# Tuning a nanobody against a Desulfobacterales ferredoxin subunit

The target is the nitrite reductase/ring-hydroxylating ferredoxin subunit from Desulfobacterales.

Target sequence: MKIFKRIFGICETKSPENPDCWRYLSERAELELSKVPELKERGTAIRLEGKGLPNRVLVVHGSDDEFYAFENKCTHFGRRLDPLSGQQRIQCCSLGKSTFDYAGTNVSGTAKEPIKSFPVEKRNGALIIELT

Starting nanobody, numbered sequentially: EVQLLESGGGEVQPGGSLRLSCAASGFTISNNNMSWYRQAPGKQREWVSTIKPSGRTFYAESVKGRFTISRDNAKNTLYLQMSSLRAEDTAVYYCATLMRPSSPSPLAFAQYWGQGTLVTVKP

In silico complex, binder last:
């Protein structure tokens, strides 16, 4: 990431190109993995926003081949986050570089509060993310 | 009560080998992702390796080919076989697991860590 993007808090993680790959209903986001190739490889991520979601959501395909979901809102100034590939961590895209492990615990940087994370289940080729 | 207890650390020469053990109680390790982490003096804790319930294994690039994670389900014990050790492998090694918290939380997981075992690779 370029220093210019960090000055403005701009992340690399994008929304899925296929907007039909996920839906929000009954406090759950359901994501069909076959429709989101951007999340296929370990270390990749997507963001989910809109469709009545109560929170911005970051979805990460971890280096351990597990899926993790977080509120895409750093606890310092509410900027979005990117994964740190290979480190099992997410990092605020600001100059403060607040960094959290995949349990949501702050491990470095300016933020002091944990980031909200959401339970994820993989079932029949879908991810079910509980947003309560 | 979930408990994790590491052992097997010690001093070794460069190129040497050690096997770390993590005895688990209060849960079944074969039903959970089990991981090793390490923390060198003055550094942040870093991920080393994970074994999944399926038996699939994953490694940080810095240890791939030199370290092997395994488990003995009958003994409820996680292992890390370390070979070709280097000075940069000197750290306190922790075993860890993430579990669903028992009460409402801003976190999807509760973290459980052992107290760690020190590995020193002499210069």

All structures and binding outcomes here are predictions from modelled complexes, not measurements.

## Round 1

Q: Binder Ser54, in CDR2, has no steady contact with the target. What verdict would you give p.Ser54Asp for binding?

A: Favourable; predicted binding goes up, and this variant becomes the current lead. Asp54 makes no steady contact either, and binder Lys52 stops packing against target Glu66. The contacts do not explain the gain.

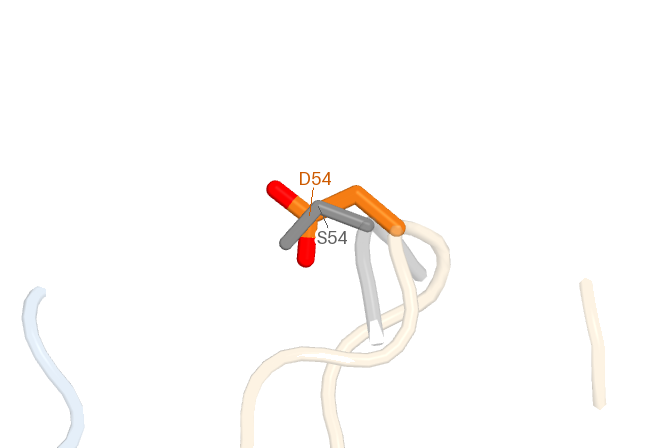
The p.Ser54Asp site, with the old side chain in gray and the new in orange; target residues, blue in close-ups, are too distant to appear. The close-ups each come from a single predicted structure, whose polar contacts are dashed; only those that persist from model to model count as bonds in the text.

## Round 2

Q: Binder Asn33 (CDR1) hydrogen-bonds to target Glu66, and Arg56 (CDR2) forms a salt bridge with target Asp65. In CDR3, Ala108 lies against target Ser117, Phe118 and Pro119, and Phe109 against target Tyr68. Would you expect p.Asn33Ser + p.Arg56Asn + p.Ala108Leu + p.Phe109Gly to destabilise the complex?

A: Yes, it is predicted to be greatly destabilised. Ser33 keeps the hydrogen bond, but the other three positions lose their contacts and the binder shifts. Removing a charge pair and an aromatic ring is probably costly, though no single substitution can be blamed.

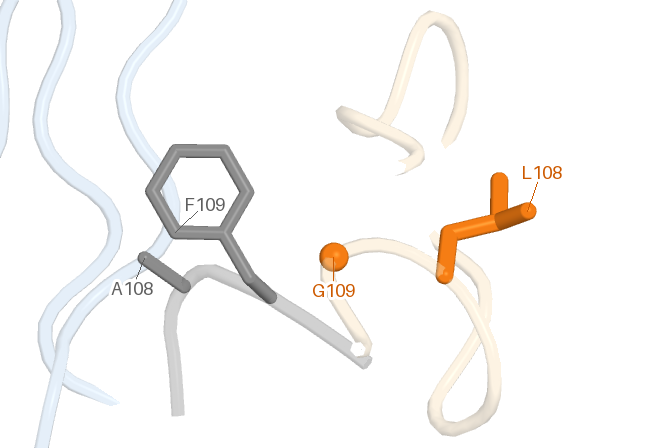
The p.Ala108Leu + p.Phe109Gly sites, with the old binder overlaid on the new pose and no target residue in range.

## Round 3

Q: Binder Asn33 and Arg56 engage target Glu66 and Asp65, respectively. Phe58 (CDR2) covers target Arg42, Asp64 and Asp65, and Leu98 (CDR3) touches target Ala103. Sort p.Asn33Tyr + p.Arg56His + p.Phe58Asn + p.Leu98Gln into one of three bins: stronger binder, weaker binder, or no change.

A: A much weaker binder, by prediction. The variant cannot be placed reliably on the target, so its contacts cannot be read. Changing several partners of the target's acidic Asp64–Glu66 stretch at once may remove too much support.

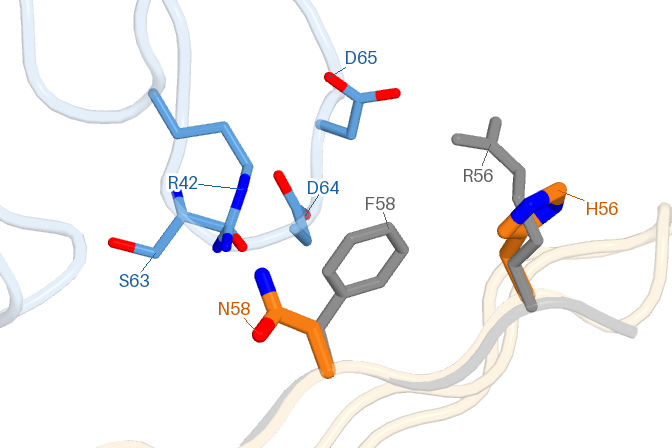
The p.Phe58Asn + p.Arg56His sites, overlaid on the earlier pose beside target Arg42, Ser63, Asp64 and Asp65.

## Round 4

Q: Binder Thr50 (CDR2) rests on target Asp64. Binder Ala108 lies along target Ser117–Pro119, its backbone hydrogen-bonded to Ser117. What is your verdict on p.Thr50Phe + p.Ala108Trp?

A: Unfavourable; predicted binding drops sharply. Both aromatic residues keep the old contacts, and CDR3 gains packing elsewhere. However, binder Asn33 lets go of target Glu66, and binder Gln111 no longer packs against target Ala103. The added bulk may disturb neighbouring interactions, and a phenyl ring is a poor partner for a carboxylate.

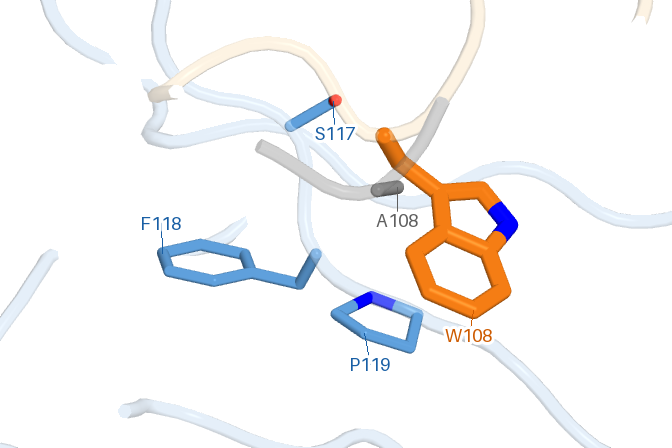
The p.Ala108Trp site with target Ser117, Phe118 and Pro119.

## Round 5

Q: Binder Ala108 meets target Ser117–Pro119 with only its backbone and a methyl group. Would you expect p.Ala108Ile alone to destabilise the complex?

A: Yes, the modelled complex is likely destabilised. Ile108 only grazes target Ala103 and Ser117, and the backbone hydrogen bond disappears, as does the bond from binder Gln111 to target Thr105. New packing by binder Leu98 and Phe109 does not compensate. A branched side chain probably keeps the loop from lying close to the target.

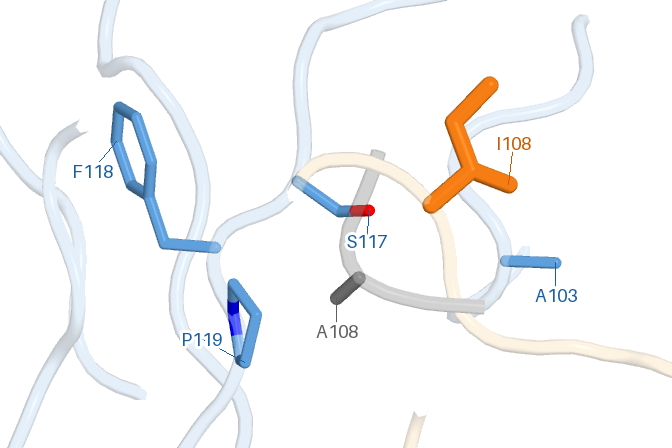
The p.Ala108Ile site with target Ala103, Ser117, Phe118 and Pro119.

## Round 6

Q: In CDR3, Arg100 just reaches target Pro119, and Leu107 brushes target Ile115 and Ser117. Does p.Arg100Tyr + p.Leu107Phe give a stronger binder, a weaker binder, or no change?

A: A far weaker binder is predicted. Phe107 settles against target Pro114 and Ile115, while Tyr100 only skims target Pro119 and Val120. Binder Gln111 loses its hydrogen bond to target Thr105, but the contacts hardly account for so large a drop.

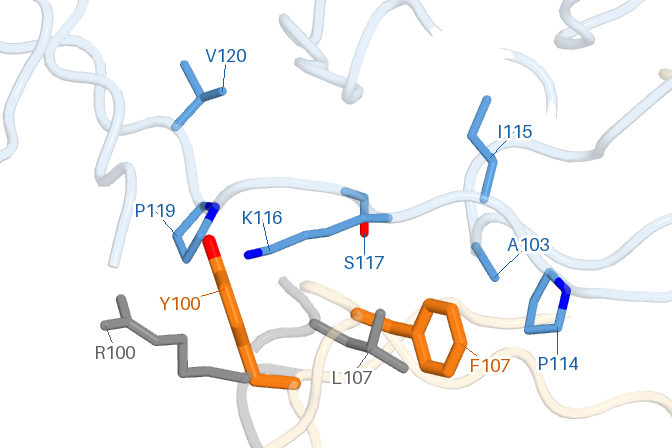
The p.Arg100Tyr + p.Leu107Phe sites with target residues including Pro114, Ile115, Pro119 and Val120.

## Round 7

Q: Binder Asn33 bonds to target Glu66, and Phe58 covers target Arg42, Asp64 and Asp65. In CDR3, Leu98 and Gln111 touch target Ala103, with Gln111 also bonding to target Thr105. How would you judge p.Asn33Gln + p.Phe58Met + p.Leu98Arg + p.Gln111Met?

A: Unfavourable; computed binding falls steeply. Arg98 gains a salt bridge to target Glu66 and a hydrogen bond to target Tyr68, and Met58 keeps the old partners. But Gln33 switches to target Asp64, Met111 makes only faint contact, and binder Lys52 loses its bond to the backbone of target Asp65. The new charge pair apparently cannot offset the disrupted hydrogen bonds.

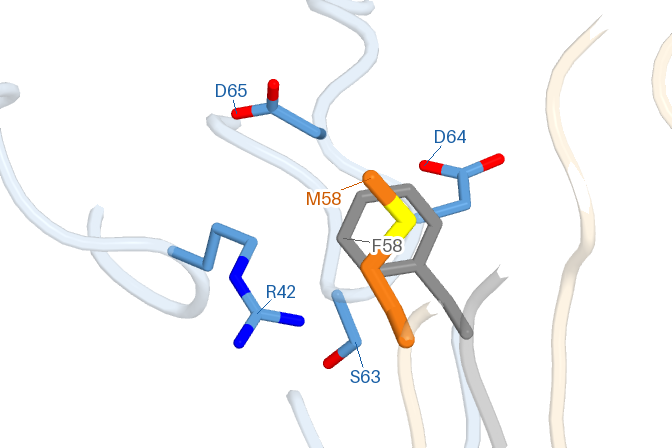
The p.Phe58Met site with target Arg42, Ser63, Asp64 and Asp65.

## Round 8

Q: Binder Pro106 (CDR3) lightly touches target Lys116 and Ser117, while Ala108 sits on target Ser117–Pro119. Would p.Pro106Asp + p.Ala108Leu destabilise the complex?

A: Yes, it is predicted to be less stable. Neither new residue holds a steady contact, and the binder moves, separating its Gln111 from the target and bringing its Lys64 near the like-charged target Arg42. Leu108 also disengages in round 2, which suggests that it fits poorly, although neither round isolates it.

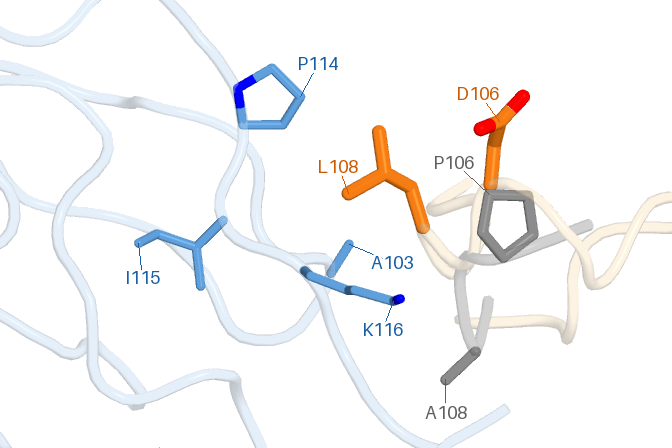
The p.Pro106Asp + p.Ala108Leu sites, with the old binder overlaid on the new pose, near target Ala103, Pro114, Ile115 and Lys116.

## Round 9

Q: Binder Thr50 touches target Asp64, and binder Leu98 touches target Ala103. Which bin suits p.Thr50Asn + p.Leu98Val: stronger, weaker, or no change?

A: Much weaker, in the prediction. Asn50 bonds to the backbone of target Asp64, but binder Lys52 loses its own bond there. The shorter Val98 loses contact, the pose changes, and binder Asn33 no longer hydrogen-bonds to target Glu66. The new bond may simply displace an existing one while hydrophobic support is lost.

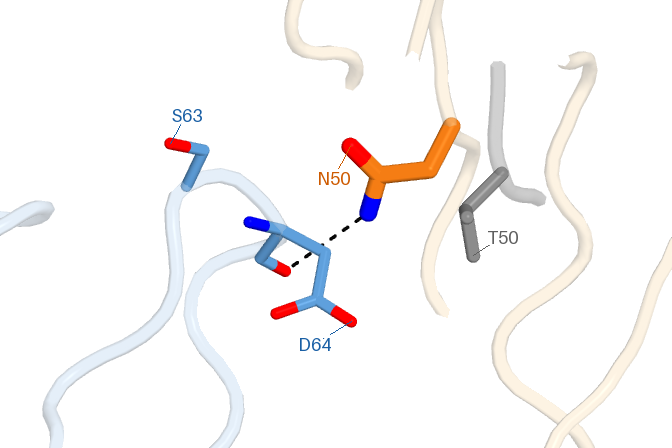
The p.Thr50Asn site with target Ser63 and Asp64.

## Round 10

Q: In the current lead, binder Ala108 lies along target Ser117–Pro119 and bonds to Ser117 through its backbone. What verdict would you give p.Ala108Val?

A: Unfavourable; predicted binding goes down. Val108 has no lasting contact, the binder shifts, and its Gln111 loses the bond to target Thr105. Together with the isoleucine result, this suggests that the site has little room for more than a methyl group.

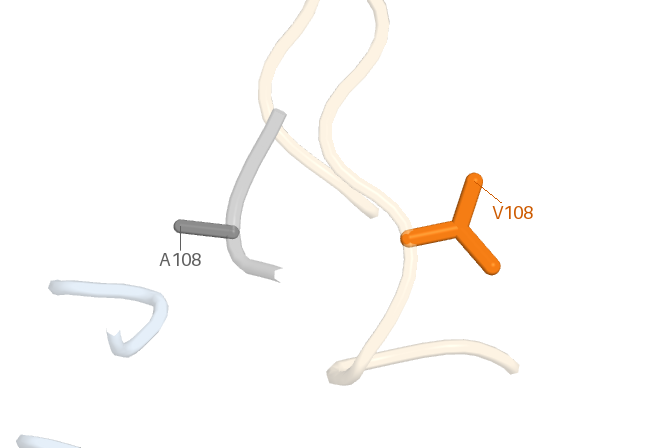
The p.Ala108Val site, with the old binder overlaid on the new pose and no target residue near enough to draw.

## Round 11

Q: Binder Phe58 covers target Arg42, Asp64 and Asp65, and binder Phe109 leans on target Tyr68. Would you expect p.Phe58Val + p.Phe109Tyr to destabilise the complex?

A: No, it is predicted to be greatly stabilised, and both substitutions join Asp54 in the current lead. Val58 keeps target Arg42 and Asp64 but leaves Asp65, while Tyr109 meets target Ala103.

The binder framework gains packing: Tyr37 with target Gln88, Gln44 with target Gln87, and Trp47 with target Asp64. Binder Arg45 loses its backbone bond to target Arg89, and binder Gln111 loosens its hold. A smaller residue at 58 may let the framework settle closer, though the effects of the two substitutions cannot be separated.

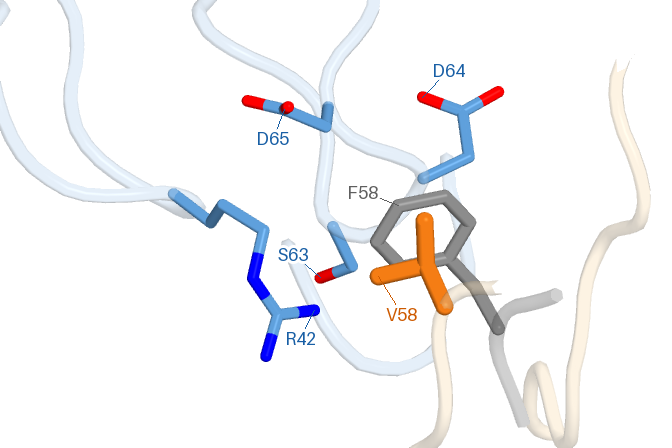
The p.Phe58Val site with target Arg42, Ser63, Asp64 and Asp65.

## Round 12

Q: Binder Leu98 now nestles among target Tyr68, Tyr102 and Ala103. Sort p.Leu98Phe: stronger binder, weaker binder, or no change?

A: A weaker binder is predicted. Phe98 touches the same residues, so the contacts leave the loss unexplained. Flexible leucine may match this hydrophobic patch better than a rigid ring does.

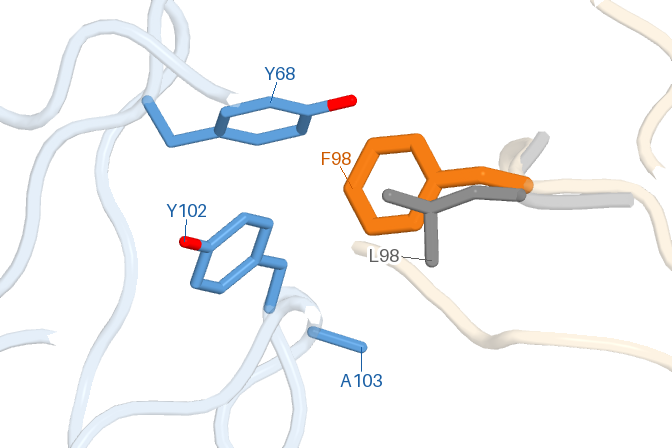
The p.Leu98Phe site with target Tyr68, Tyr102 and Ala103.

## Round 13

Q: Binder Tyr109 rests on target Ala103. Lighter contacts link binder Tyr59 (CDR2) to target Arg42, Leu107 to target Ala103, Ile115 and Ser117, and Gln111 to target Asp101 and Ala103. What is your verdict on p.Tyr59Val + p.Leu107Gly + p.Tyr109Phe + p.Gln111Leu?

A: Favourable; predicted binding rises, and all four enter the current lead. The restored Phe109 spreads over target Ala103, Ser117, Phe118 and Pro119, while binder Ala108 leaves that proline. Leu111 packs against target Asp101, Val59 stays marginal, and Gly107 has no steady contact.

Binder Arg100, itself unchanged, now forms a salt bridge with target Glu66, bonds to the backbone of target Phe67 and lies against target Tyr68. The gain plausibly comes from CDR3 resettling as a whole, and no one substitution can take the credit.

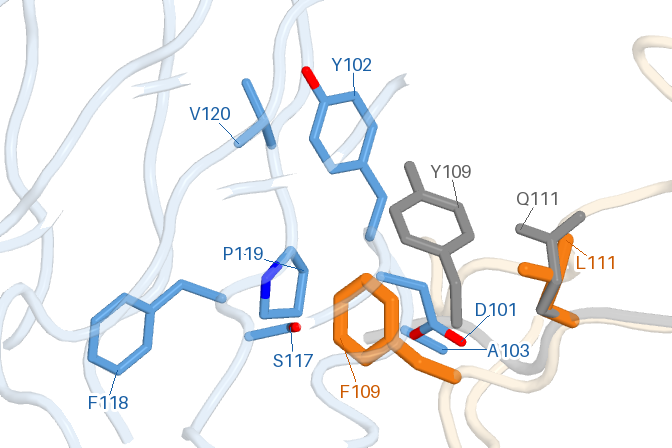
The p.Tyr109Phe + p.Gln111Leu sites with target Asp101–Ala103 and Ser117–Val120.

## Round 14

Q: Binder Val58 touches target Arg42 and Asp64, and binder Leu111 touches target Asp101. Would you expect p.Val58Tyr + p.Leu111Tyr to destabilise the complex?

A: Yes, a large loss of stability is predicted. Tyr58 adds a hydrogen bond to target Asp65, and Tyr111 extends to target Tyr102 and Ala103. Binder Gln44 and Arg45 also gain hydrogen bonds, yet the framework packing acquired in round 11 vanishes. A ring at 58 may prop the framework away from that closer fit.

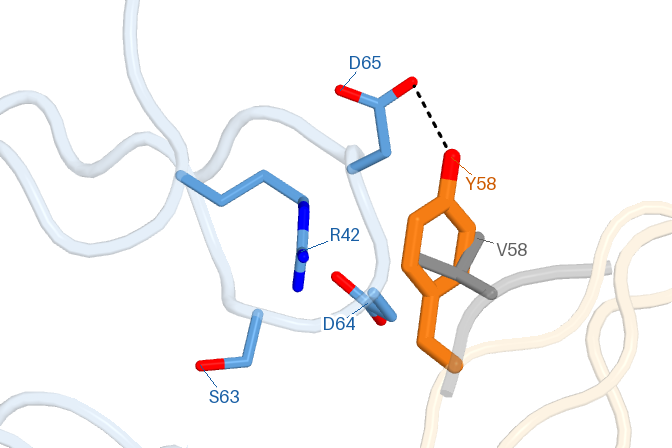
The p.Val58Tyr site with target Arg42, Ser63, Asp64 and Asp65.

## Round 15

Q: Binder Asn33 hydrogen-bonds to target Glu66. Binder Arg100 pairs with the same glutamate and contacts target Phe67 and Tyr68. Is p.Asn33Ile + p.Arg100Gln stronger, weaker, or unchanged?

A: Weaker, as modelled. Ile33 still touches target Glu66, but its side chain cannot hydrogen-bond, and the neutral Gln100 only grazes target Tyr68, Pro119 and Val120. Depriving the carboxylate of these polar partners is the likely cost.

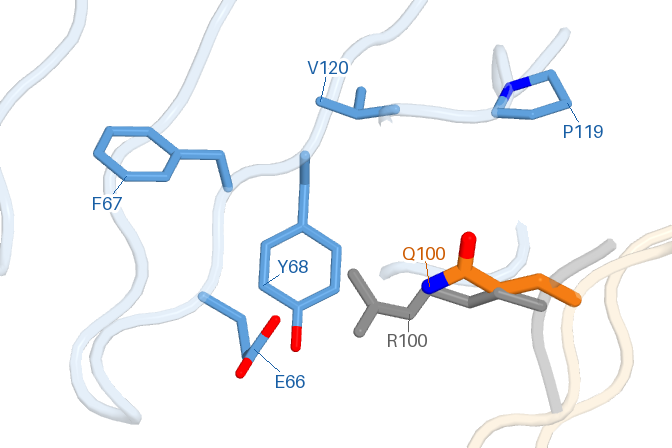
The p.Arg100Gln site with target Glu66, Phe67, Tyr68, Pro119 and Val120.

## Round 16

Q: Binder Val58 sits against target Arg42 and Asp64, and binder Val59 just reaches that arginine. What verdict would you give p.Val58Phe + p.Val59Tyr, which restores both starting residues?

A: Unfavourable; predicted binding falls a long way. Phe58 regains target Asp65, while Tyr59 has no steady contact. Binder Arg45 and Ala108 recover their backbone hydrogen bonds, but the framework packing from round 11 is lost again. The parallel with round 14 points to bulk at 58 as the probable cause.

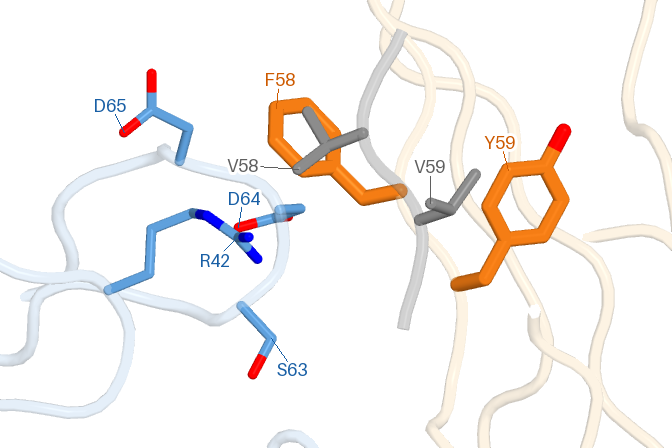
The p.Val58Phe + p.Val59Tyr sites with target Arg42, Ser63, Asp64 and Asp65.

## What this target wants from a binder

The best design overall comes from round 13 and is predicted to bind far better than the start, with a confidently modelled interface. It carries p.Ser54Asp + p.Phe58Val + p.Tyr59Val + p.Leu107Gly + p.Gln111Leu.

Final sequence: EVQLLESGGGEVQPGGSLRLSCAASGFTISNNNMSWYRQAPGKQREWVSTIKPDGRTVVAESVKGRFTISRDNAKNTLYLQMSSLRAEDTAVYYCATLMRPSSPSPGAFALYWGQGTLVTVKP

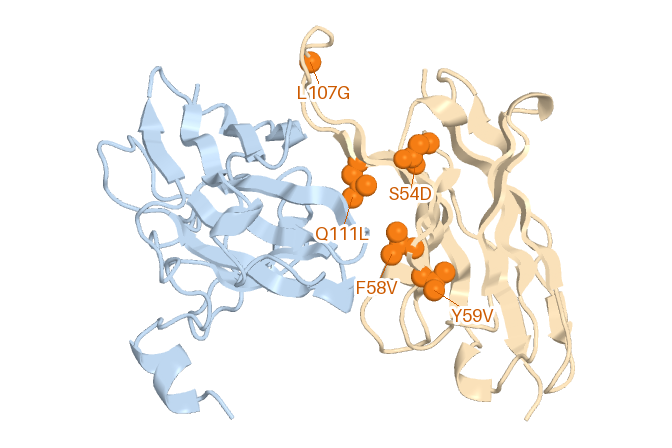
The whole final complex, with the target in pale blue, the binder in pale orange and side chains that differ from the start as orange spheres.

The predictions favour hydrogen-bond donors and positive charges around the target's acidic Asp64–Glu66 stretch. Binder Asn33, Lys52, Arg56 and Arg100 supply them, with a compact Thr50 alongside. They also favour a small valine at binder position 58, which accompanies added packing of framework Tyr37, Gln44 and Trp47 against target Gln88, Gln87 and Asp64. Binder Asp54 helps for reasons the contacts do not reveal.

In CDR3, the favoured packing residues are Leu98 against target Tyr68, Tyr102 and Ala103, Phe109 across target Ala103 and Ser117–Pro119, and Leu111 beside target Asp101. Binder position 108 is best left as alanine, although its replacements are all tested before the loop's contacts change.

The predictions argue against aromatic rings at binder positions 58 and 98, larger side chains at 108, and removing the polar partners of target Glu66. Much of this rests on grouped substitutions, but one pattern recurs: contacts gained by a bigger side chain often come with losses elsewhere and weaker predicted binding.